# Changing a minibinder against a bacterial DUF1841 family protein

The target was a bacterial DUF1841 family protein.

Target sequence: MIDCYDPEIAPDPEEWLALDEGSRIEQVERFHRNARIPLPKSARHMHAVIHSIVENQLAMEDQEIVRAVLQRLILEGLTRHDAVHAIGSVLTEHIYDCLHGDSHLPDWTAPYYAELQQLTAEKWRHNH

Starting binder: MTKEERLAILLALLRNPLNLSDERIEELERLAKESGQTLEEYIAEQVIAYDPPYFKKKIKRRKQ

A model of the two together, with the target as the first chain:
């Protein structure tokens, strides 16, 4: 598990969070490289950072909303990798909004969870 | 809002609730410098690159 990350197999939450942050990111980068995921070289690191943040959320005890969204997307027909990616896309939207001065910044978490609950496999497949 | 205020908000977001370490943030700053960009410019470009089709539609709607 710890030496061979595969996004289709949920890592054990305790083992995942016990890893050093750099090791989590490197394992995600290694997966994308070995699976030949088509990413620009310049985008590989931050893509892995975002992906790892989503996996961290899924592993955290208090992030039941994120886990429920993941499970629903899988039940709707997404692979786990695509479901993690979809959650990451919502996360990056909120980072982008922070950079552009959205006045709703004080409560970042609530809009994030609300948008996650709007994700569907059909919307994901339509846009991709 | 000033550029410095936006940077402070971004850094606060990256640290909490995103839980990035200072070491990771320093690495992102290094990568931005290698690309000739500020951290803000680098992160904006990188988050768009995460899912370009998704962001292309979102950005168009926001710009009118």

The structures and the effect of every change were inferred from computer predictions, not measured.

## Round 1: V47S

With V47S, predicted affinity was far lower than for the starting binder, the first parent. Valine, in binder helix 3, had rested against target T92, I95 and Y96. The variant could not be placed reliably, but serine was probably too small and polar for this largely hydrophobic patch.

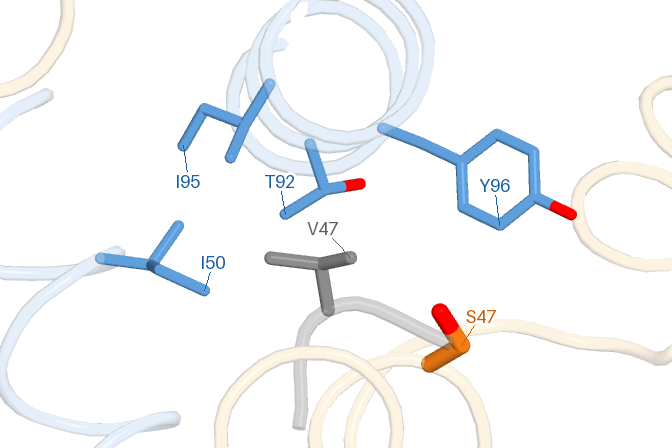
V47S laid onto the parent's pose near target T92, I95 and Y96, with the old side chain gray, the new one orange and target residues blue. Here and below, any dashes link polar atoms that lie close in one sampled model; the discussion ignores those that don't recur across predictions.

## Round 2: Q46I

The Q46I variant was predicted to bind worse. Glutamine had touched target M46 and hydrogen-bonded to the backbone of target S42. Isoleucine kept the first contact and reached target A43, but its side chain cannot hydrogen-bond, a loss the added packing apparently did not repay.

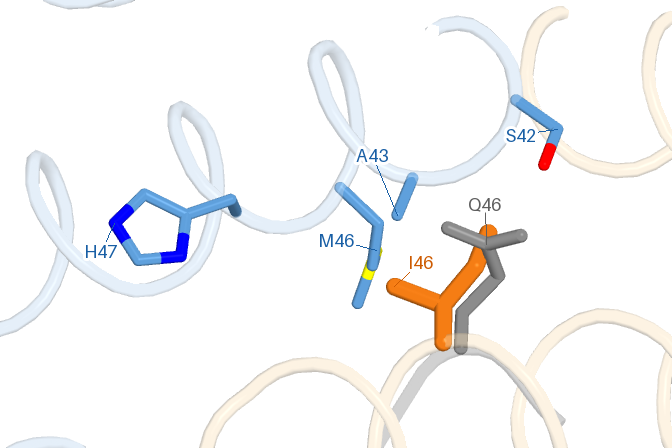
Q46I beside target S42, A43 and M46.

## Round 3: R24V+E27R

R24V+E27R left predicted affinity about the same, and the parent stayed. In binder helix 2, V24 still met target E21 and I25 but lacked arginine's hydrogen bond to target H45. Binder R27 leaned on that histidine, which glutamate had only grazed, so the two changes may have offset each other.

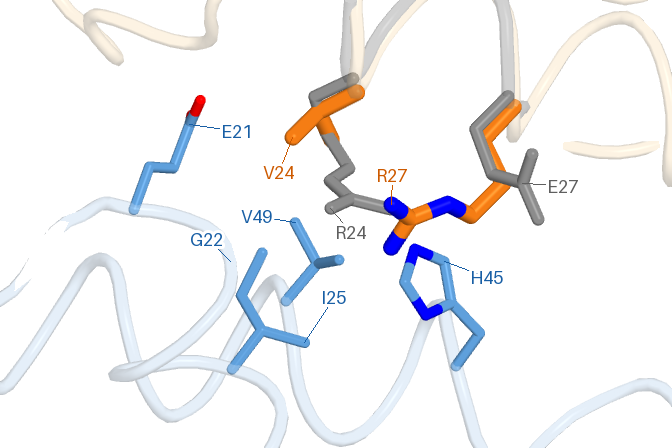
R24V+E27R near target E21, I25 and H45.

## Round 4: Y50M

Y50M made predicted affinity much lower. From binder helix 3, tyrosine had spanned target H47, I50, H85, G88, S89 and T92. No dependable complex emerged for the variant, suggesting that a slim, flexible methionine could not stand in for the broad ring.

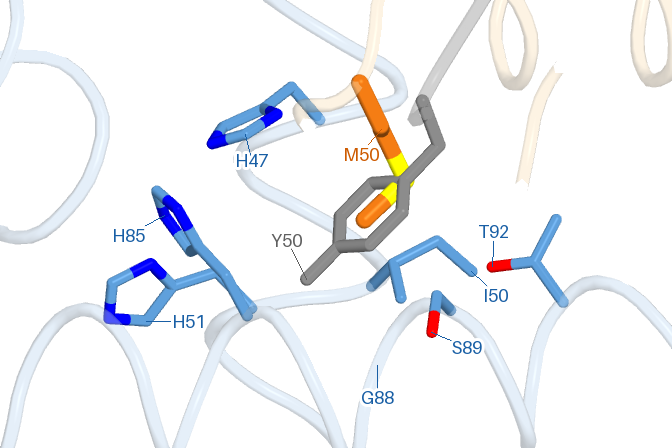
Y50M among target H47, I50, H85 and T92.

## Round 5: Y50E+P53V

Together, Y50E+P53V gave a binder predicted to bind far worse, with an uncertain placement. Binder P53, in helix 4, had only brushed target N127. Swapping the well-surrounded tyrosine for a charged group was the likelier cause, though neither change was tested alone.

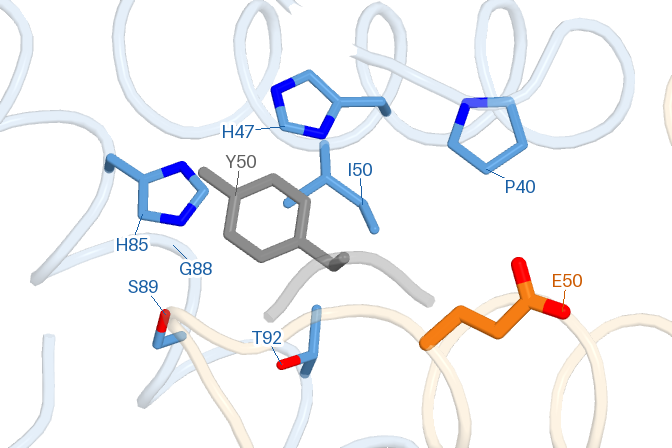
Y50E laid onto the parent's pose among target H47, I50, H85 and T92.

## Round 6: L28R+D51A

Predicted affinity was also far lower with L28R+D51A. Binder L28, in helix 2, had touched target M46, while the binder's loop residue D51 had hydrogen-bonded to target S89 and H128. Either adding charge at a nonpolar contact or removing those bonds could have hurt, and the variant's position was too uncertain to say more.

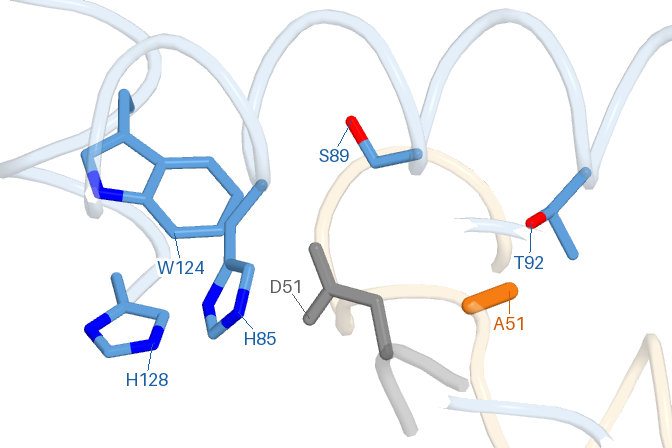
D51A near target H85, S89 and H128.

## Round 7: L20F

L20F, in a binder loop, lowered predicted affinity. Phenylalanine met target V49 and I53 just as leucine had, but binder L28 and L31 lost touch with target M46 and H45, respectively. The bulkier ring may have nudged helix 2 away.

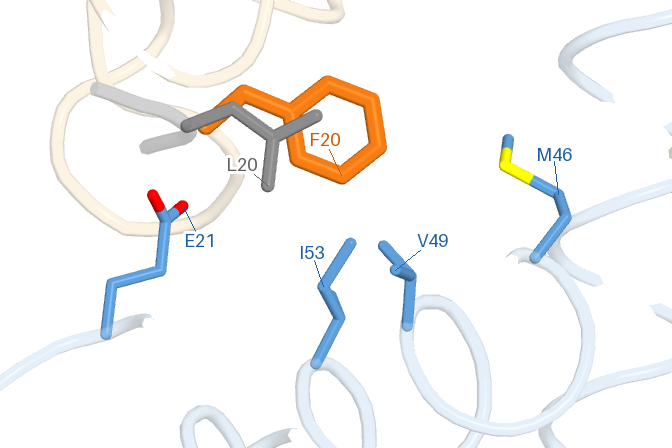
L20F beside target V49 and I53.

## Round 8: L20F+K58R

The pair L20F+K58R was predicted to bind worse than the parent. Binder F20 again met target V49 and I53, and R58, in helix 4, reproduced lysine's salt bridges to target E93 and E115. Elsewhere, binder K57 lost its hydrogen bond to target N127. Arginine seemed to add too little to make up for the phenylalanine.

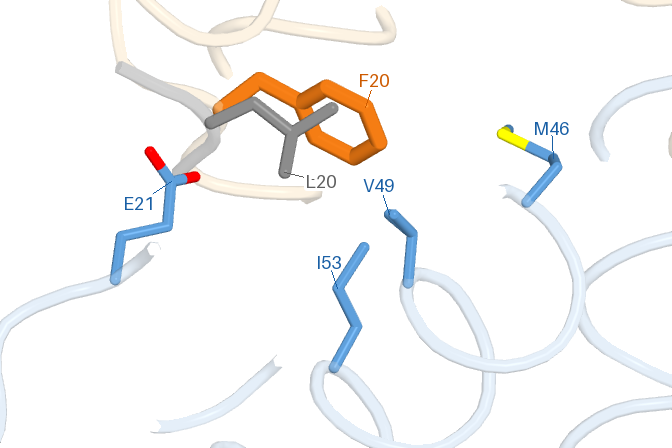
L20F with target M46, V49 and I53.

## Round 9: R24K

R24K made little difference to predicted affinity and was not kept. Lysine, also long and positively charged, preserved the contacts with target E21 and I25 and the hydrogen bond to target H45, which probably explained the tolerance.

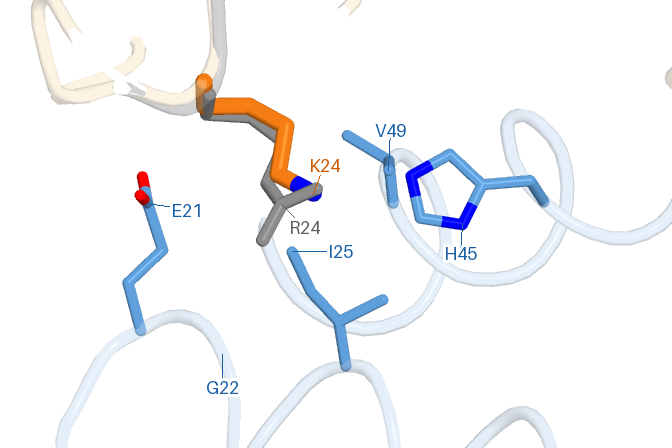
R24K near target E21, I25 and H45.

## Round 10: A44E

With A44E, predicted affinity was higher, and the variant became the parent. Alanine in binder helix 3 had scarcely reached target L99, whereas the longer glutamate lay against target Y96 and H100. Binder Y50 and D51 also gained hydrogen bonds to target H85. Those bonds had appeared without benefit in round 3, so glutamate's reach was the more plausible explanation.

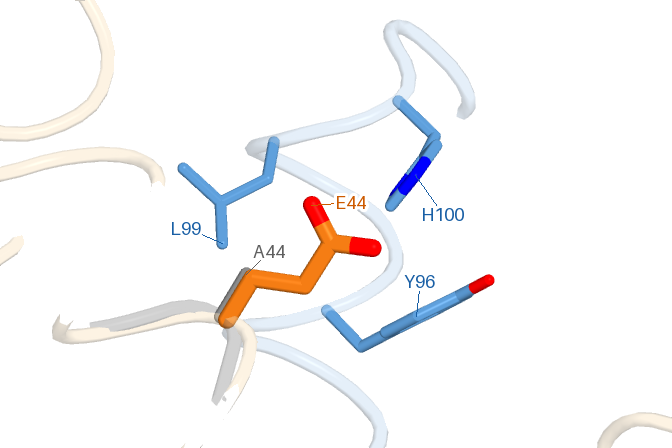
A44E beside target Y96, L99 and H100.

## Round 11: L10Y

L10Y was predicted to bind much worse than the new parent. Both side chains touched target L99 from binder helix 1, and distant contacts were both gained and lost. The contacts did not explain so large a drop.

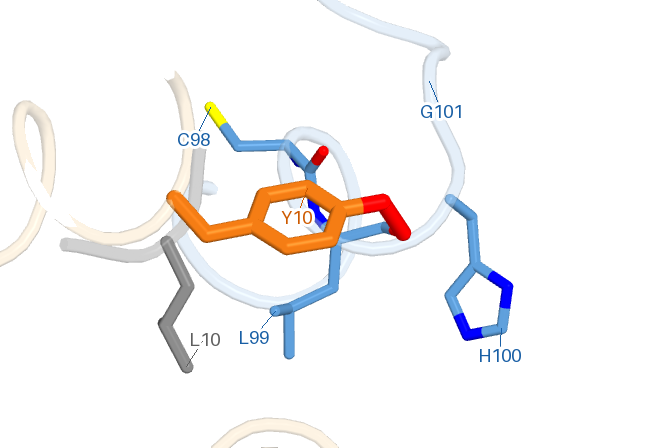
L10Y near target C98, L99 and H100.

## Round 12: L13A+E27S

Predicted affinity was lower for L13A+E27S. Leucine in binder helix 1 had nestled against target I95, C98 and W108, of which alanine reached only W108. Binder position 27 skimmed target H45 before and after, so lost hydrophobic packing at position 13 was the likelier, though unproven, cause.

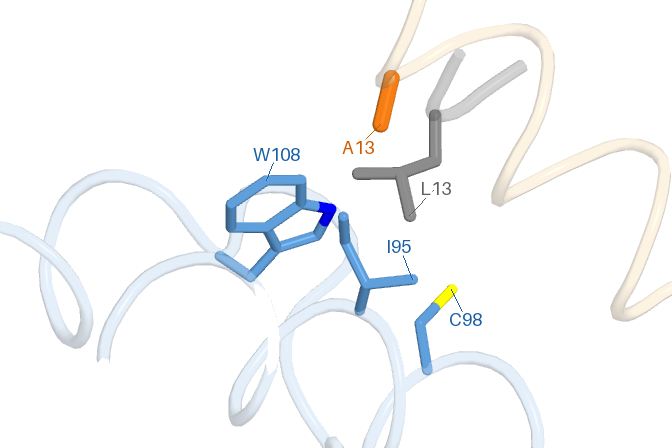
L13A beside target I95, C98 and W108.

## Round 13: D51Q

D51Q led to lower predicted affinity. In this parent, aspartate had hydrogen-bonded to target H85 and H128 and touched target W124. Glutamine bonded instead to target T92 and the backbone of target S89. A short, negatively charged side chain may have suited the histidines better.

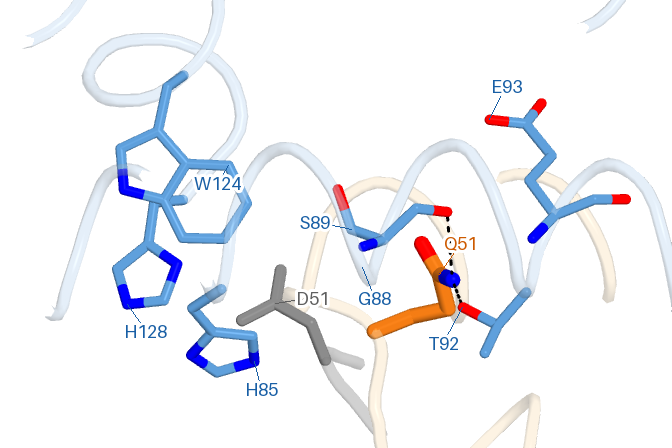
D51Q among target H85, S89, T92 and H128.

## Round 14: P17G

The P17G variant was predicted to bind better and became the parent, retaining A44E. Proline in binder helix 1 had touched target W108 and T109, while glycine made no lasting contact. The contacts did not account for the gain, although a freer backbone may have helped neighboring residues settle.

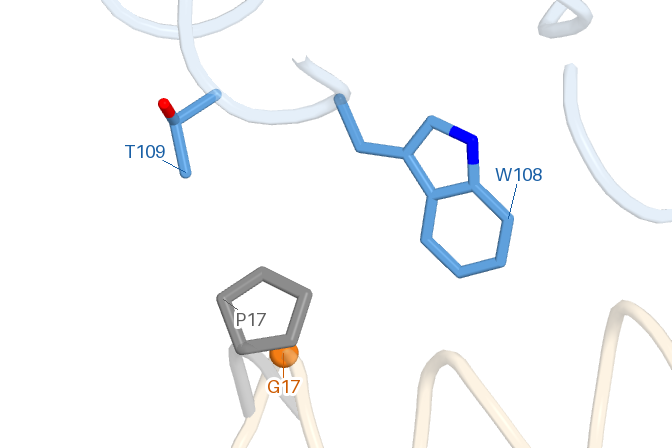
P17G near target W108 and T109.

## Round 15: I9A+F55M

Predicted affinity was higher with I9A+F55M, and both changes joined the parent. Binder position 9, in helix 1, remained at the fringe of target C98. In binder helix 4, methionine kept phenylalanine's contact with target Y96 and added target E93, perhaps through its flexibility. Binder E40 and I43 also came against target L99. Neither change could be credited alone.

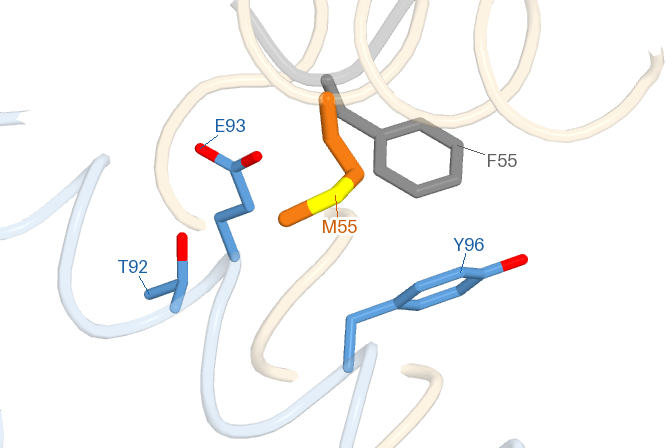
F55M beside target T92, E93 and Y96.

## Round 16: L13F

After L13F, the binder was predicted to bind worse. The ring kept target W108 but left target I95 and C98 for L91, H94, T109 and Y112. Binder L18, L20 and I43 each lost a contact, suggesting that making room for the ring disturbed packing elsewhere.

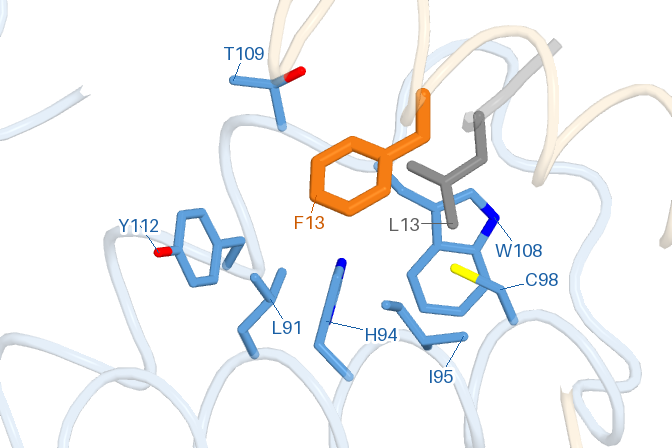
L13F among target L91, H94, I95, C98 and W108.

## Round 17: E44A

The reversal E44A lowered predicted affinity, so glutamate stayed. It had lain along target Y96, L99 and H100, whereas alanine only grazed L99. This supported the reading of round 10 that reach mattered here.

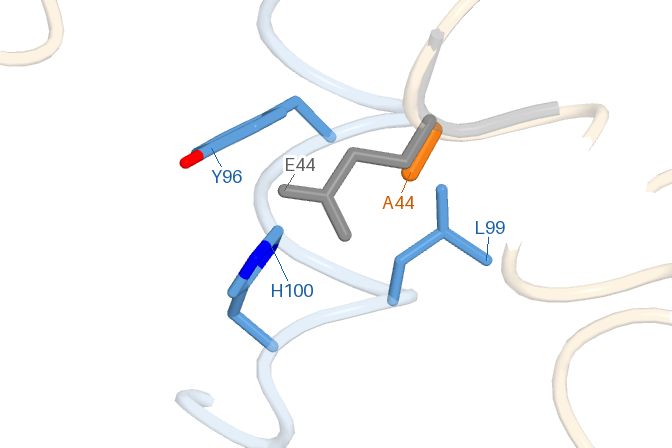
E44A near target Y96, L99 and H100.

## Round 18: I48L

Predicted affinity was essentially unchanged by I48L, which was not adopted. Both isomers rested on target Y96 from binder helix 3, so the position of the branch seemed to matter little.

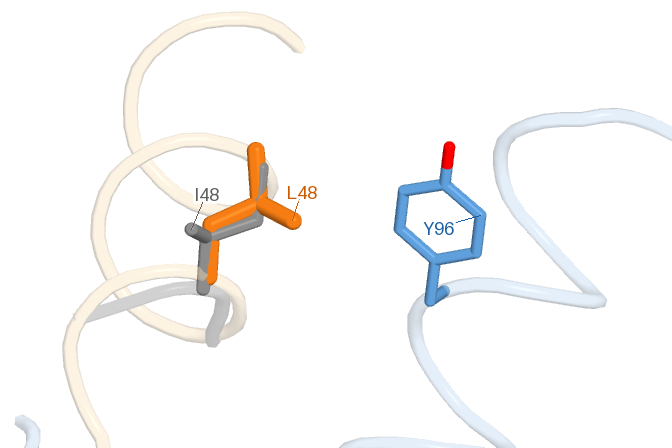
I48L beside target Y96.

## The final design: I9A+P17G+A44E+F55M

The best design was the parent from round 15, carrying I9A+P17G+A44E+F55M. It was predicted to bind far better than the starting binder, and its interface was modelled with confidence.

Final binder: MTKEERLAALLALLRNGLNLSDERIEELERLAKESGQTLEEYIEEQVIAYDPPYMKKKIKRRKQ

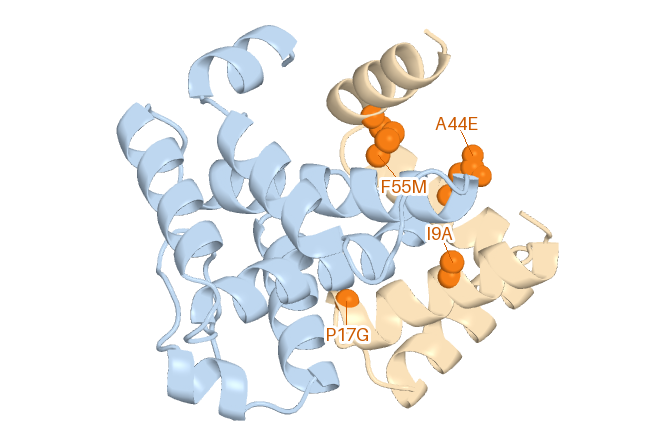
The final complex, with the target pale blue, the binder pale orange and side chains that differ from the start as orange spheres.

## What this target wants from a binder

The predictions favored a core built on binder helix 3, with nonpolar V47 against target T92, I95 and Y96, and aromatic Y50 spanning target H47, H85 and their neighbors. Around it they preferred the binder's hydrogen-bonding Q46, a short acidic D51 facing target H85 and H128, and glutamate over alanine at position 44.

On the flanks, they favored leucine at binder positions 10, 13 and 20, glycine over proline at 17, and A9 with M55 as a pair. Binder position 24 accepted lysine, and 48 accepted leucine.

The predictions argued against a small polar residue at binder position 47, against methionine at 50, and against Y50E+P53V, L28R+D51A and L13A+E27S. Aromatic rings were also best avoided at binder positions 10, 13 and 20, where they lowered predicted affinity even when they reached more of the target.